Researcher: The surface this nanobody covers is a helical stretch and a neighbouring strand on a NusG-like N-terminal domain-containing protein from Mycoplasmatota.

The target sequence is MENEMKWYMVTTIRGKEEKVVESLKNRVVSESLEEVISEFKVAMVPHITPSGKFKERNMFPGYIFVKMVMTNEAWFIVSCWIIRSKNKTYTSF

The starting nanobody is QVQLVESGGGLVQAGDSLRLSCAASGRTSSNYLTGWFRQALGKEREFVAVISSSGSSTYYTDSVKGRFTISRDNAKNTVYLQMNSLKPEDTAVYYCARIDPPPTPGGIITVEVAYWGQGTQVTVSS

In silico complex, binder last:
């Protein structure tokens, strides 16, 4: 059912996941699309380094998680953000 | 299956205009994007412009904003790229592309091109 709110994994540039989430949140608010694009996550999980320090690790580098209804507007906004970030490499079939 | 056929390419002088067409045939779905990409000799294929299936939303790469306009005529199932104020750096093979959303709800959104056209050459001489 396309009118259901679902979690999607969205590709992005590795290492920029939190910046992408911040930017996409701002765009969703400015387009008044909060009802159809409701949540954003980066899958950060704590782990302990060999030196014993507590750090966070991205379990899915190059992805963010977006909770959304797949409407035309939501698809367009998310797609254009990905296209902007991947501008140079649309060569696969 | 969707088939995309580009037309309207050619040789023009800097400052000229050219209009590309992309005729689509085969099965259509809702909620897709159609766009234009280009590839200059020796370079990677790059994004130019994209339009929503309804035609209400468009997005352009920075180097063509204000010069190129993407539009569609859904009665003809055709997408157009109006290219004004052409520059030698716009010389490339222009490809029509279709981008589909994930086939299943809750999938991975990669924004990969599902179907490419064969390309049409645009050459802009100075």

Where do they meet?

Modeller: Numbering sequentially along each chain, with no antibody scheme, the binder's CDR1 and CDR2 lie against the target's Trp75 and Phe76. CDR3 also reaches Trp75 and pairs its backbone with the strand at Met9. Every structure and binding effect here is computed, and none is measured.

Researcher: Round one is Pro105Leu + Ile108Leu in CDR3. Pro105 rests on the target's Lys6, and Ile108 on its Met9.

Modeller: The ranking is about level, so the start remains the current lead. Leu105 finds no steady partner, while Leu108 keeps Met9 and adds the target's Tyr63. The gains and losses may cancel.

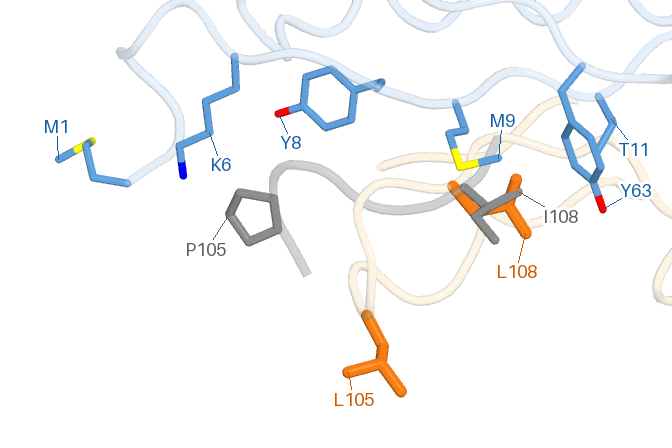
Ile108Leu and Pro105Leu near the target's Lys6, Met9 and Tyr63, with old side chains gray, new ones orange and target residues blue. The close-ups each come from a single predicted structure, whose polar contacts are dashed; only those that persist from model to model count as bonds in the text.

Researcher: What about Asn31Asp + Ile108Phe? Asn31, in CDR1, hydrogen-bonds to the target's Met70 backbone and touches Asn72 and Trp75. Ile108 lies on Met9.

Modeller: It ranks lower, with no reliable binding pose. Aspartate cannot donate that hydrogen bond and phenylalanine adds bulk, so either could be responsible.

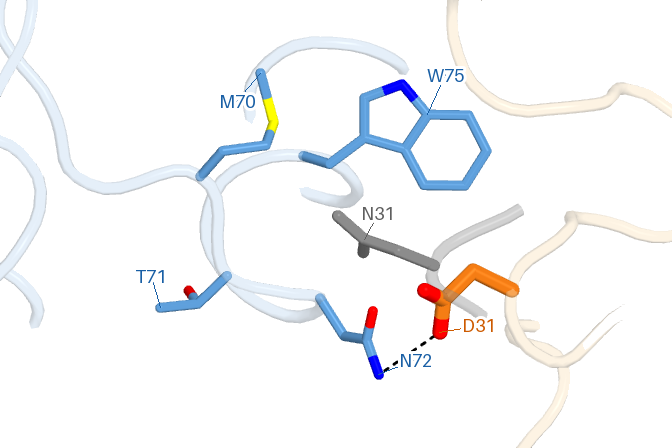
Asn31Asp beside the target's Met70, Asn72 and Trp75.

Researcher: And Pro102Tyr? This CDR3 proline nestles against the target's Tyr8, Met70 and Trp75.

Modeller: Predicted affinity falls, and the placement becomes uncertain. A large aromatic ring may fit poorly here, or may change the loop's shape.

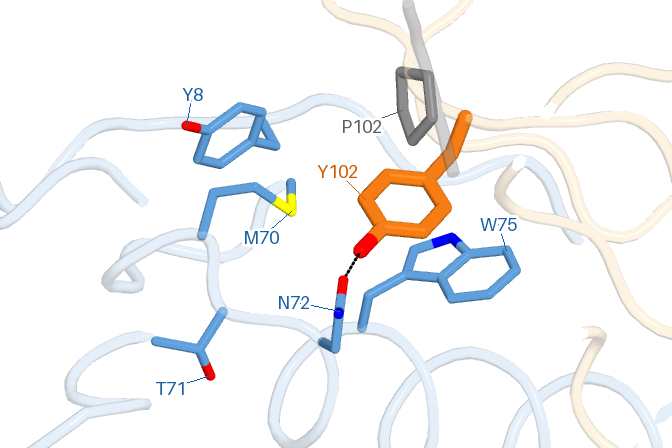
Pro102Tyr near the target's Tyr8, Met70 and Trp75.

Researcher: Next is Asn31Ser + Tyr59Asp. Asn31 bonds to the Met70 backbone, and Tyr59, in CDR2, leans on the target's Cys80 and Arg84.

Modeller: Predicted affinity holds roughly steady, and the lead stays. Ser31 hydrogen-bonds to the target's Asn72, and Asp59 forms salt bridges with its Arg27 and Arg84. However, CDR3 loses packing on Lys6, Met70 and Trp75, and the binder's Lys65 approaches the similarly charged Arg84, perhaps offsetting the gain.

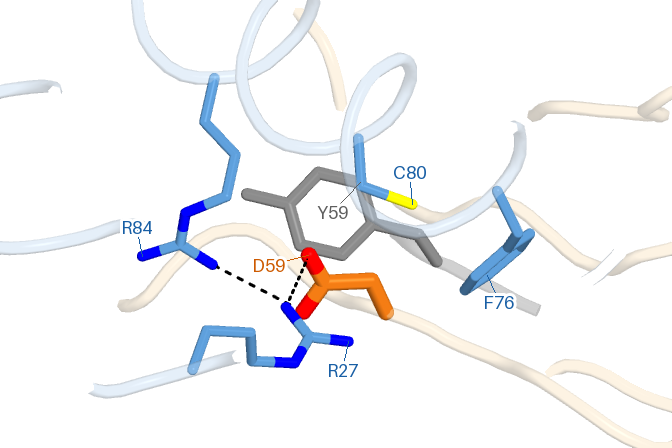
Tyr59Asp among the target's Arg27, Cys80 and Arg84.

Researcher: How does Leu33Tyr + Gly106Asp fare? Leu33, in CDR1, contacts the target's Trp75 and Phe76, while Gly106, in CDR3, only grazes Lys6, Trp7 and Tyr8.

Modeller: This pair ranks lower and yields no trustworthy pose. Tyrosine might crowd the helix, or losing glycine might restrict the loop's backbone.

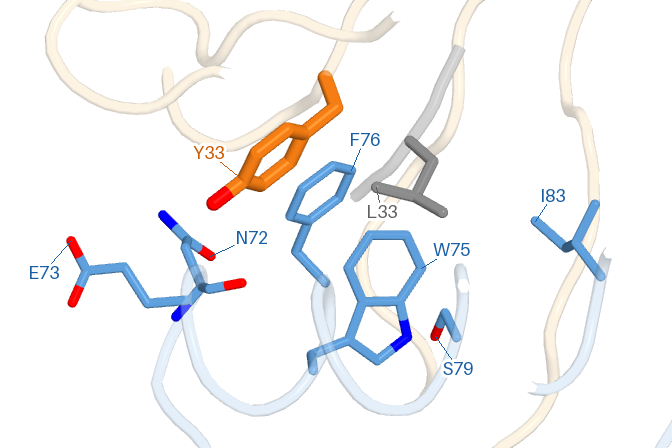
Leu33Tyr facing the target's Trp75 and Phe76.

Researcher: Take Ile99Ser + Thr110Ile, both in CDR3. Ile99 sits against the target's Trp75, and Thr110 against its Thr11.

Modeller: Predicted affinity drops, and the docking is unresolved. Serine removes hydrophobic surface beside the tryptophan, a plausible cost, though Thr110Ile could contribute.

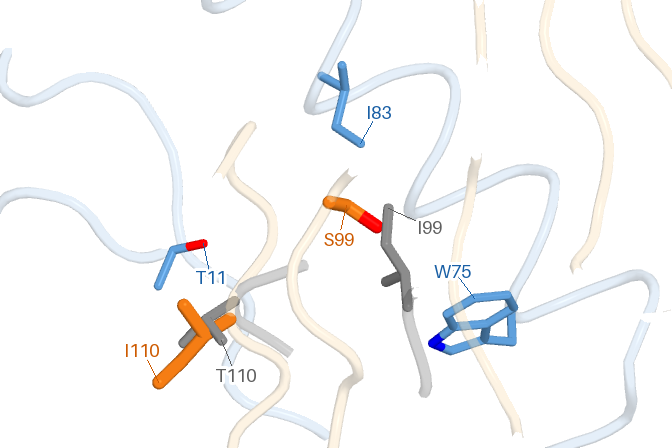
Thr110Ile and Ile99Ser with the target's Thr11 and Trp75.

Researcher: What of Ile99Val alone, at the same Trp75 contact?

Modeller: It too ranks lower, without a dependable pose. Valine is only one carbon smaller, which suggests that the fit here is exacting.

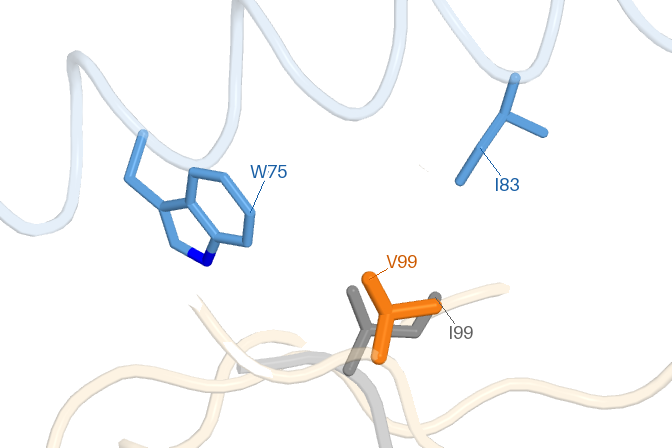
Ile99Val near the target's Trp75 and Ile83.

Researcher: Then Pro101Met + Pro102Ala. Both prolines touch the target's Met70 and Trp75, and Pro102 also reaches Tyr8.

Modeller: Predicted affinity falls, with no clear binding arrangement. These particular replacements may loosen CDR3 without offering useful packing in return.

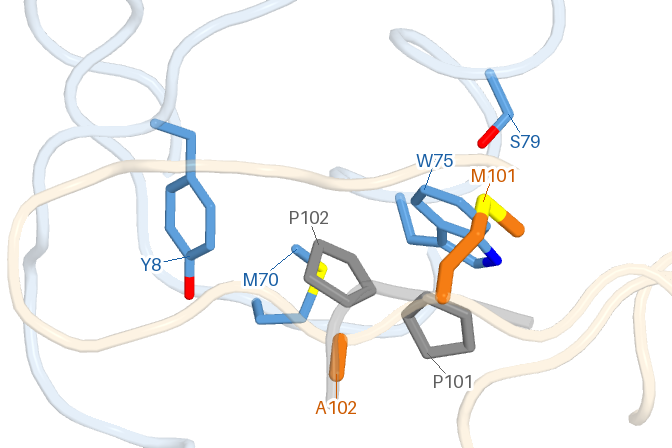
Pro101Met and Pro102Ala laid onto the earlier design's pose, near the target's Tyr8, Met70 and Trp75.

Researcher: Consider Ser57Leu + Gly107Arg. Ser57, in CDR2, touches the target's Phe76, and Gly107, in CDR3, hydrogen-bonds backbone to backbone with Met9.

Modeller: This ranks higher and becomes the current lead. Leu57 covers the target's Glu73 as well as Phe76. Arg107 keeps the backbone bond and lies along Lys6 and Tyr8, despite sharing the lysine's charge. Added packing probably helps, though the credit cannot be divided. Meanwhile, the binder's Asn31 switches its hydrogen bond to Asn72.

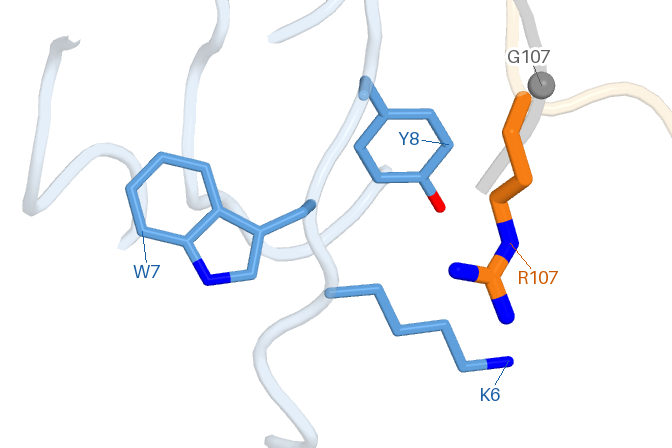
Gly107Arg alongside the target's Lys6, Trp7 and Tyr8.

Researcher: On that lead, what does Pro103Ile do? This CDR3 proline has no lasting target contact.

Modeller: The design ranks lower. Isoleucine finds no steady partner either, so contacts don't explain it. Proline may help shape the loop.

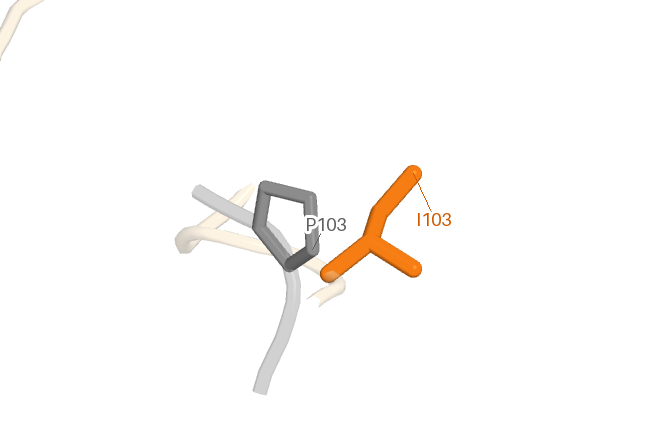
Pro103Ile, with no target residue close enough to draw.

Researcher: How about Thr58Leu + Arg107Gln? Thr58, in CDR2, just brushes the target's Arg27 and Phe76. Arg107 contacts Lys6 and Tyr8 and bonds to Met9.

Modeller: Predicted affinity declines. Leu58 stays peripheral, while Gln107 keeps only the backbone bond, and the binder's Ile109 loses the target's Ile82. Arginine's packing may outweigh its charge repulsion, although Thr58Leu clouds the comparison.

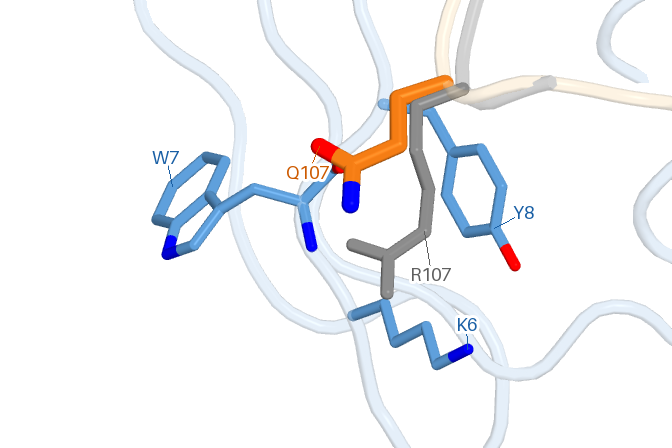
Arg107Gln next to the target's Lys6, Trp7 and Tyr8.

Researcher: And Arg107Ile + Val111Trp? Arg107 has those same strand contacts, and Val111, also in CDR3, fits against the target's Ser79, Ile82 and Ile83.

Modeller: That ranks far lower, and no convincing pose emerges. Tryptophan may be too large for valine's space, and isoleucine lacks arginine's reach.

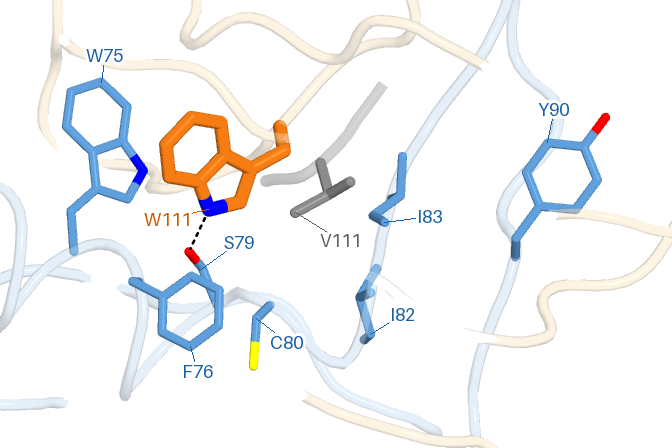
Val111Trp by the target's Ser79, Ile82 and Ile83.

Researcher: Now Pro101His + Pro102Lys. In the current lead, Pro101 rests on the target's Trp75, which Pro102 scarcely reaches.

Modeller: Predicted affinity rises, and both mutations are carried forward. His101 packs against Met70 as well as Trp75, while Lys102 has no stable contact. The histidine ring may fill this spot better, with lysine comfortable in solvent, but neither is tested alone. Evidently these prolines are replaceable.

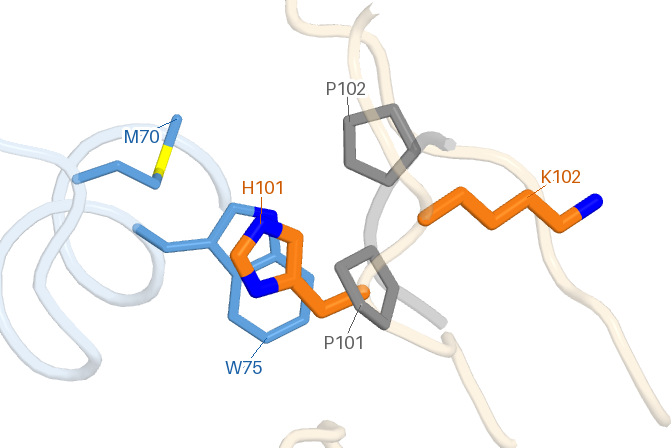
Pro101His and Pro102Lys near the target's Met70 and Trp75.

Researcher: What happens with Ile99Leu + Pro103Ile? Ile99 contacts the target's Trp75, and Pro103 still has no steady partner.

Modeller: Predicted affinity falls sharply. Leu99 moves to the target's Ile83, and Ile103 meets Tyr8 and Met70. The binder's His101 loses Met70, and Asn31 loses its bond to Asn72. The new contacts seem to come from a less favorable loop arrangement.

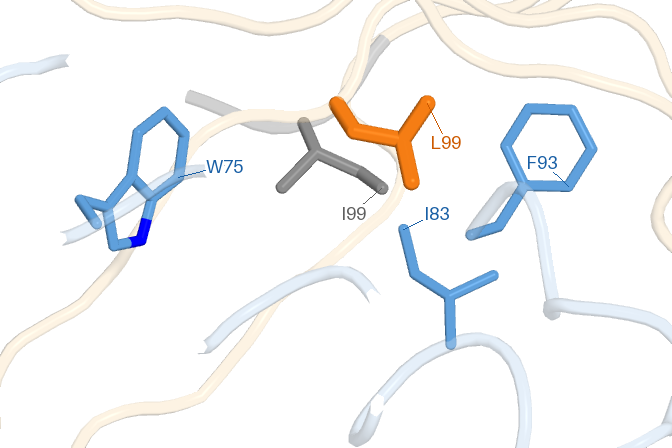
Ile99Leu with the target's Trp75, Ile83 and Phe93.

Researcher: What about Asn31Pro? Asn31 currently hydrogen-bonds to the target's Asn72 and touches Trp75.

Modeller: It ranks higher, making a new current lead. Pro31 packs across Met70, Thr71, Asn72 and Trp75, while the binder's Tyr32 backbone and Ser53 take over hydrogen bonding to Asn72. Proline probably seats CDR1 more snugly, enough to outweigh losses such as Leu33's contact with Trp75.

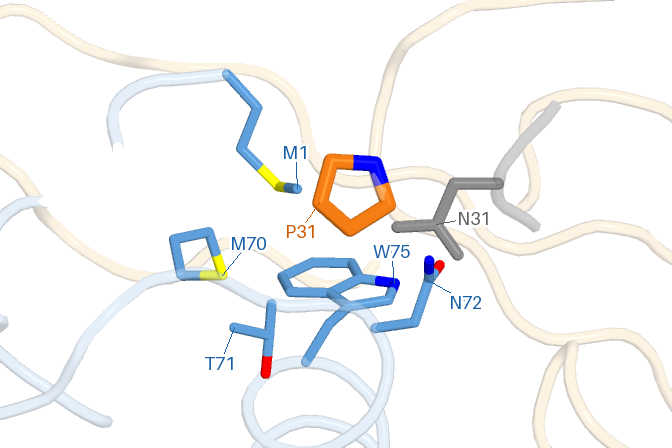
Asn31Pro against the target's Met70, Thr71, Asn72 and Trp75.

Researcher: Next, His101Pro + Lys102Tyr. His101 lies on the target's Met70 and Trp75, and Lys102 has no fixed contact.

Modeller: The variant ranks far lower and cannot be placed with confidence. It recreates the Pro101 and Tyr102 pairing of round three, so tyrosine is again suspect, though losing histidine may also matter.

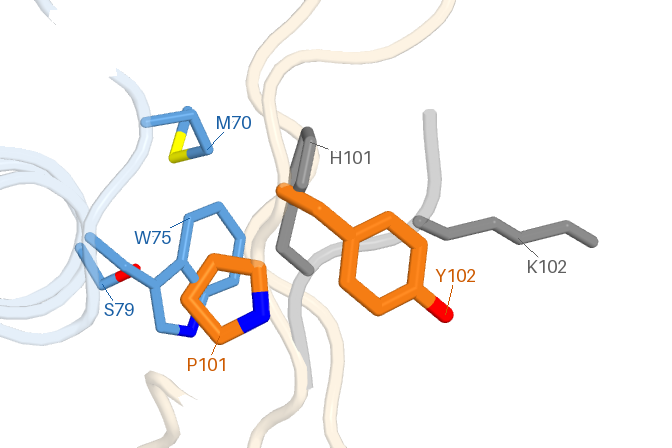
His101Pro and Lys102Tyr laid onto the earlier design's pose, near the target's Met70 and Trp75.

Researcher: And Ser52Ala + Ile99Leu? Ser52, in CDR2, touches the target's Phe76. Ile99 packs on Trp75 and now hydrogen-bonds to it through its backbone.

Modeller: Predicted affinity goes down. Ala52 keeps Phe76, but Leu99 leaves Trp75 for the target's Tyr90, and CDR1 loses contacts with Met70, Thr71 and Asn72. Leucine strays from Trp75 in both its rounds, suggesting that isoleucine's branching matters.

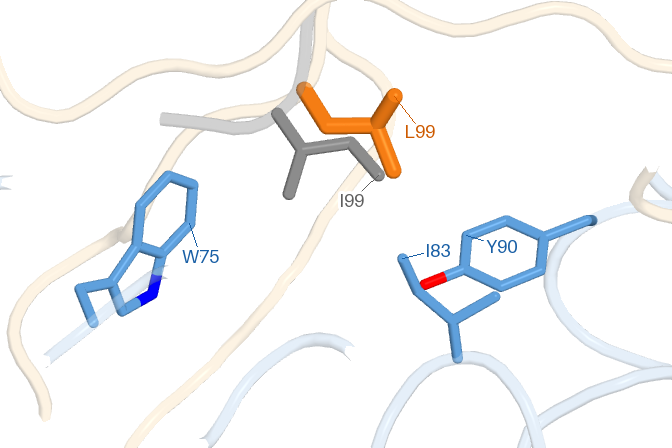
Ile99Leu near the target's Trp75, Ile83 and Tyr90.

Researcher: Which design comes out best overall?

Modeller: The one carrying Asn31Pro + Ser57Leu + Pro101His + Pro102Lys + Gly107Arg. It ranks far higher than the start, with moderate confidence in its predicted interface.

Its sequence is QVQLVESGGGLVQAGDSLRLSCAASGRTSSPYLTGWFRQALGKEREFVAVISSSGSLTYYTDSVKGRFTISRDNAKNTVYLQMNSLKPEDTAVYYCARIDHKPTPGRIITVEVAYWGQGTQVTVSS

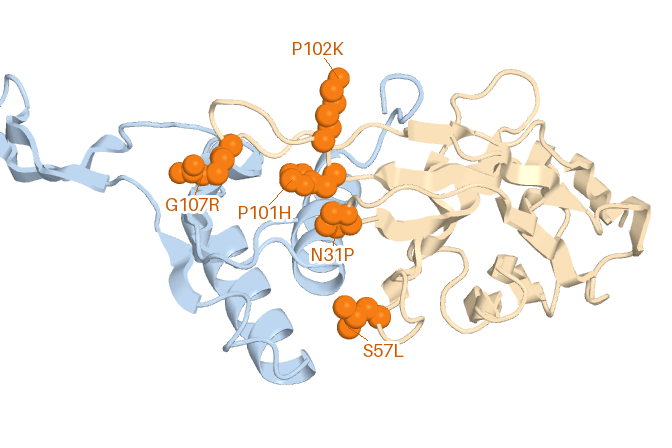
The whole final complex, with the target pale blue, the binder pale orange and side chains that differ from the start as orange spheres.

Researcher: So what does this target want from a binder?

Modeller: The predictions favor close packing around the target's Trp75, from the binder's Pro31, Ile99, His101 and Ile109, with hydrogen bonds to the nearby Asn72. The target's Phe76 is covered by modest aliphatic side chains such as Leu33 and Leu57, and its Ile82 and Ile83 by the compact Val111. Along the strand, the binder's Arg107 and Ile109 pair their backbones with Met9, and the long arginine side chain lies over Lys6 and Tyr8.

The predictions argue against replacing Ile99, even conservatively, putting tyrosine at 102, or exchanging Pro103 for isoleucine. Large aromatics at binder positions 33, 108 and 111 also look risky, though each appears only with another mutation. New salt bridges to the target's arginines bring no net predicted gain in the design that also sheds CDR3 packing.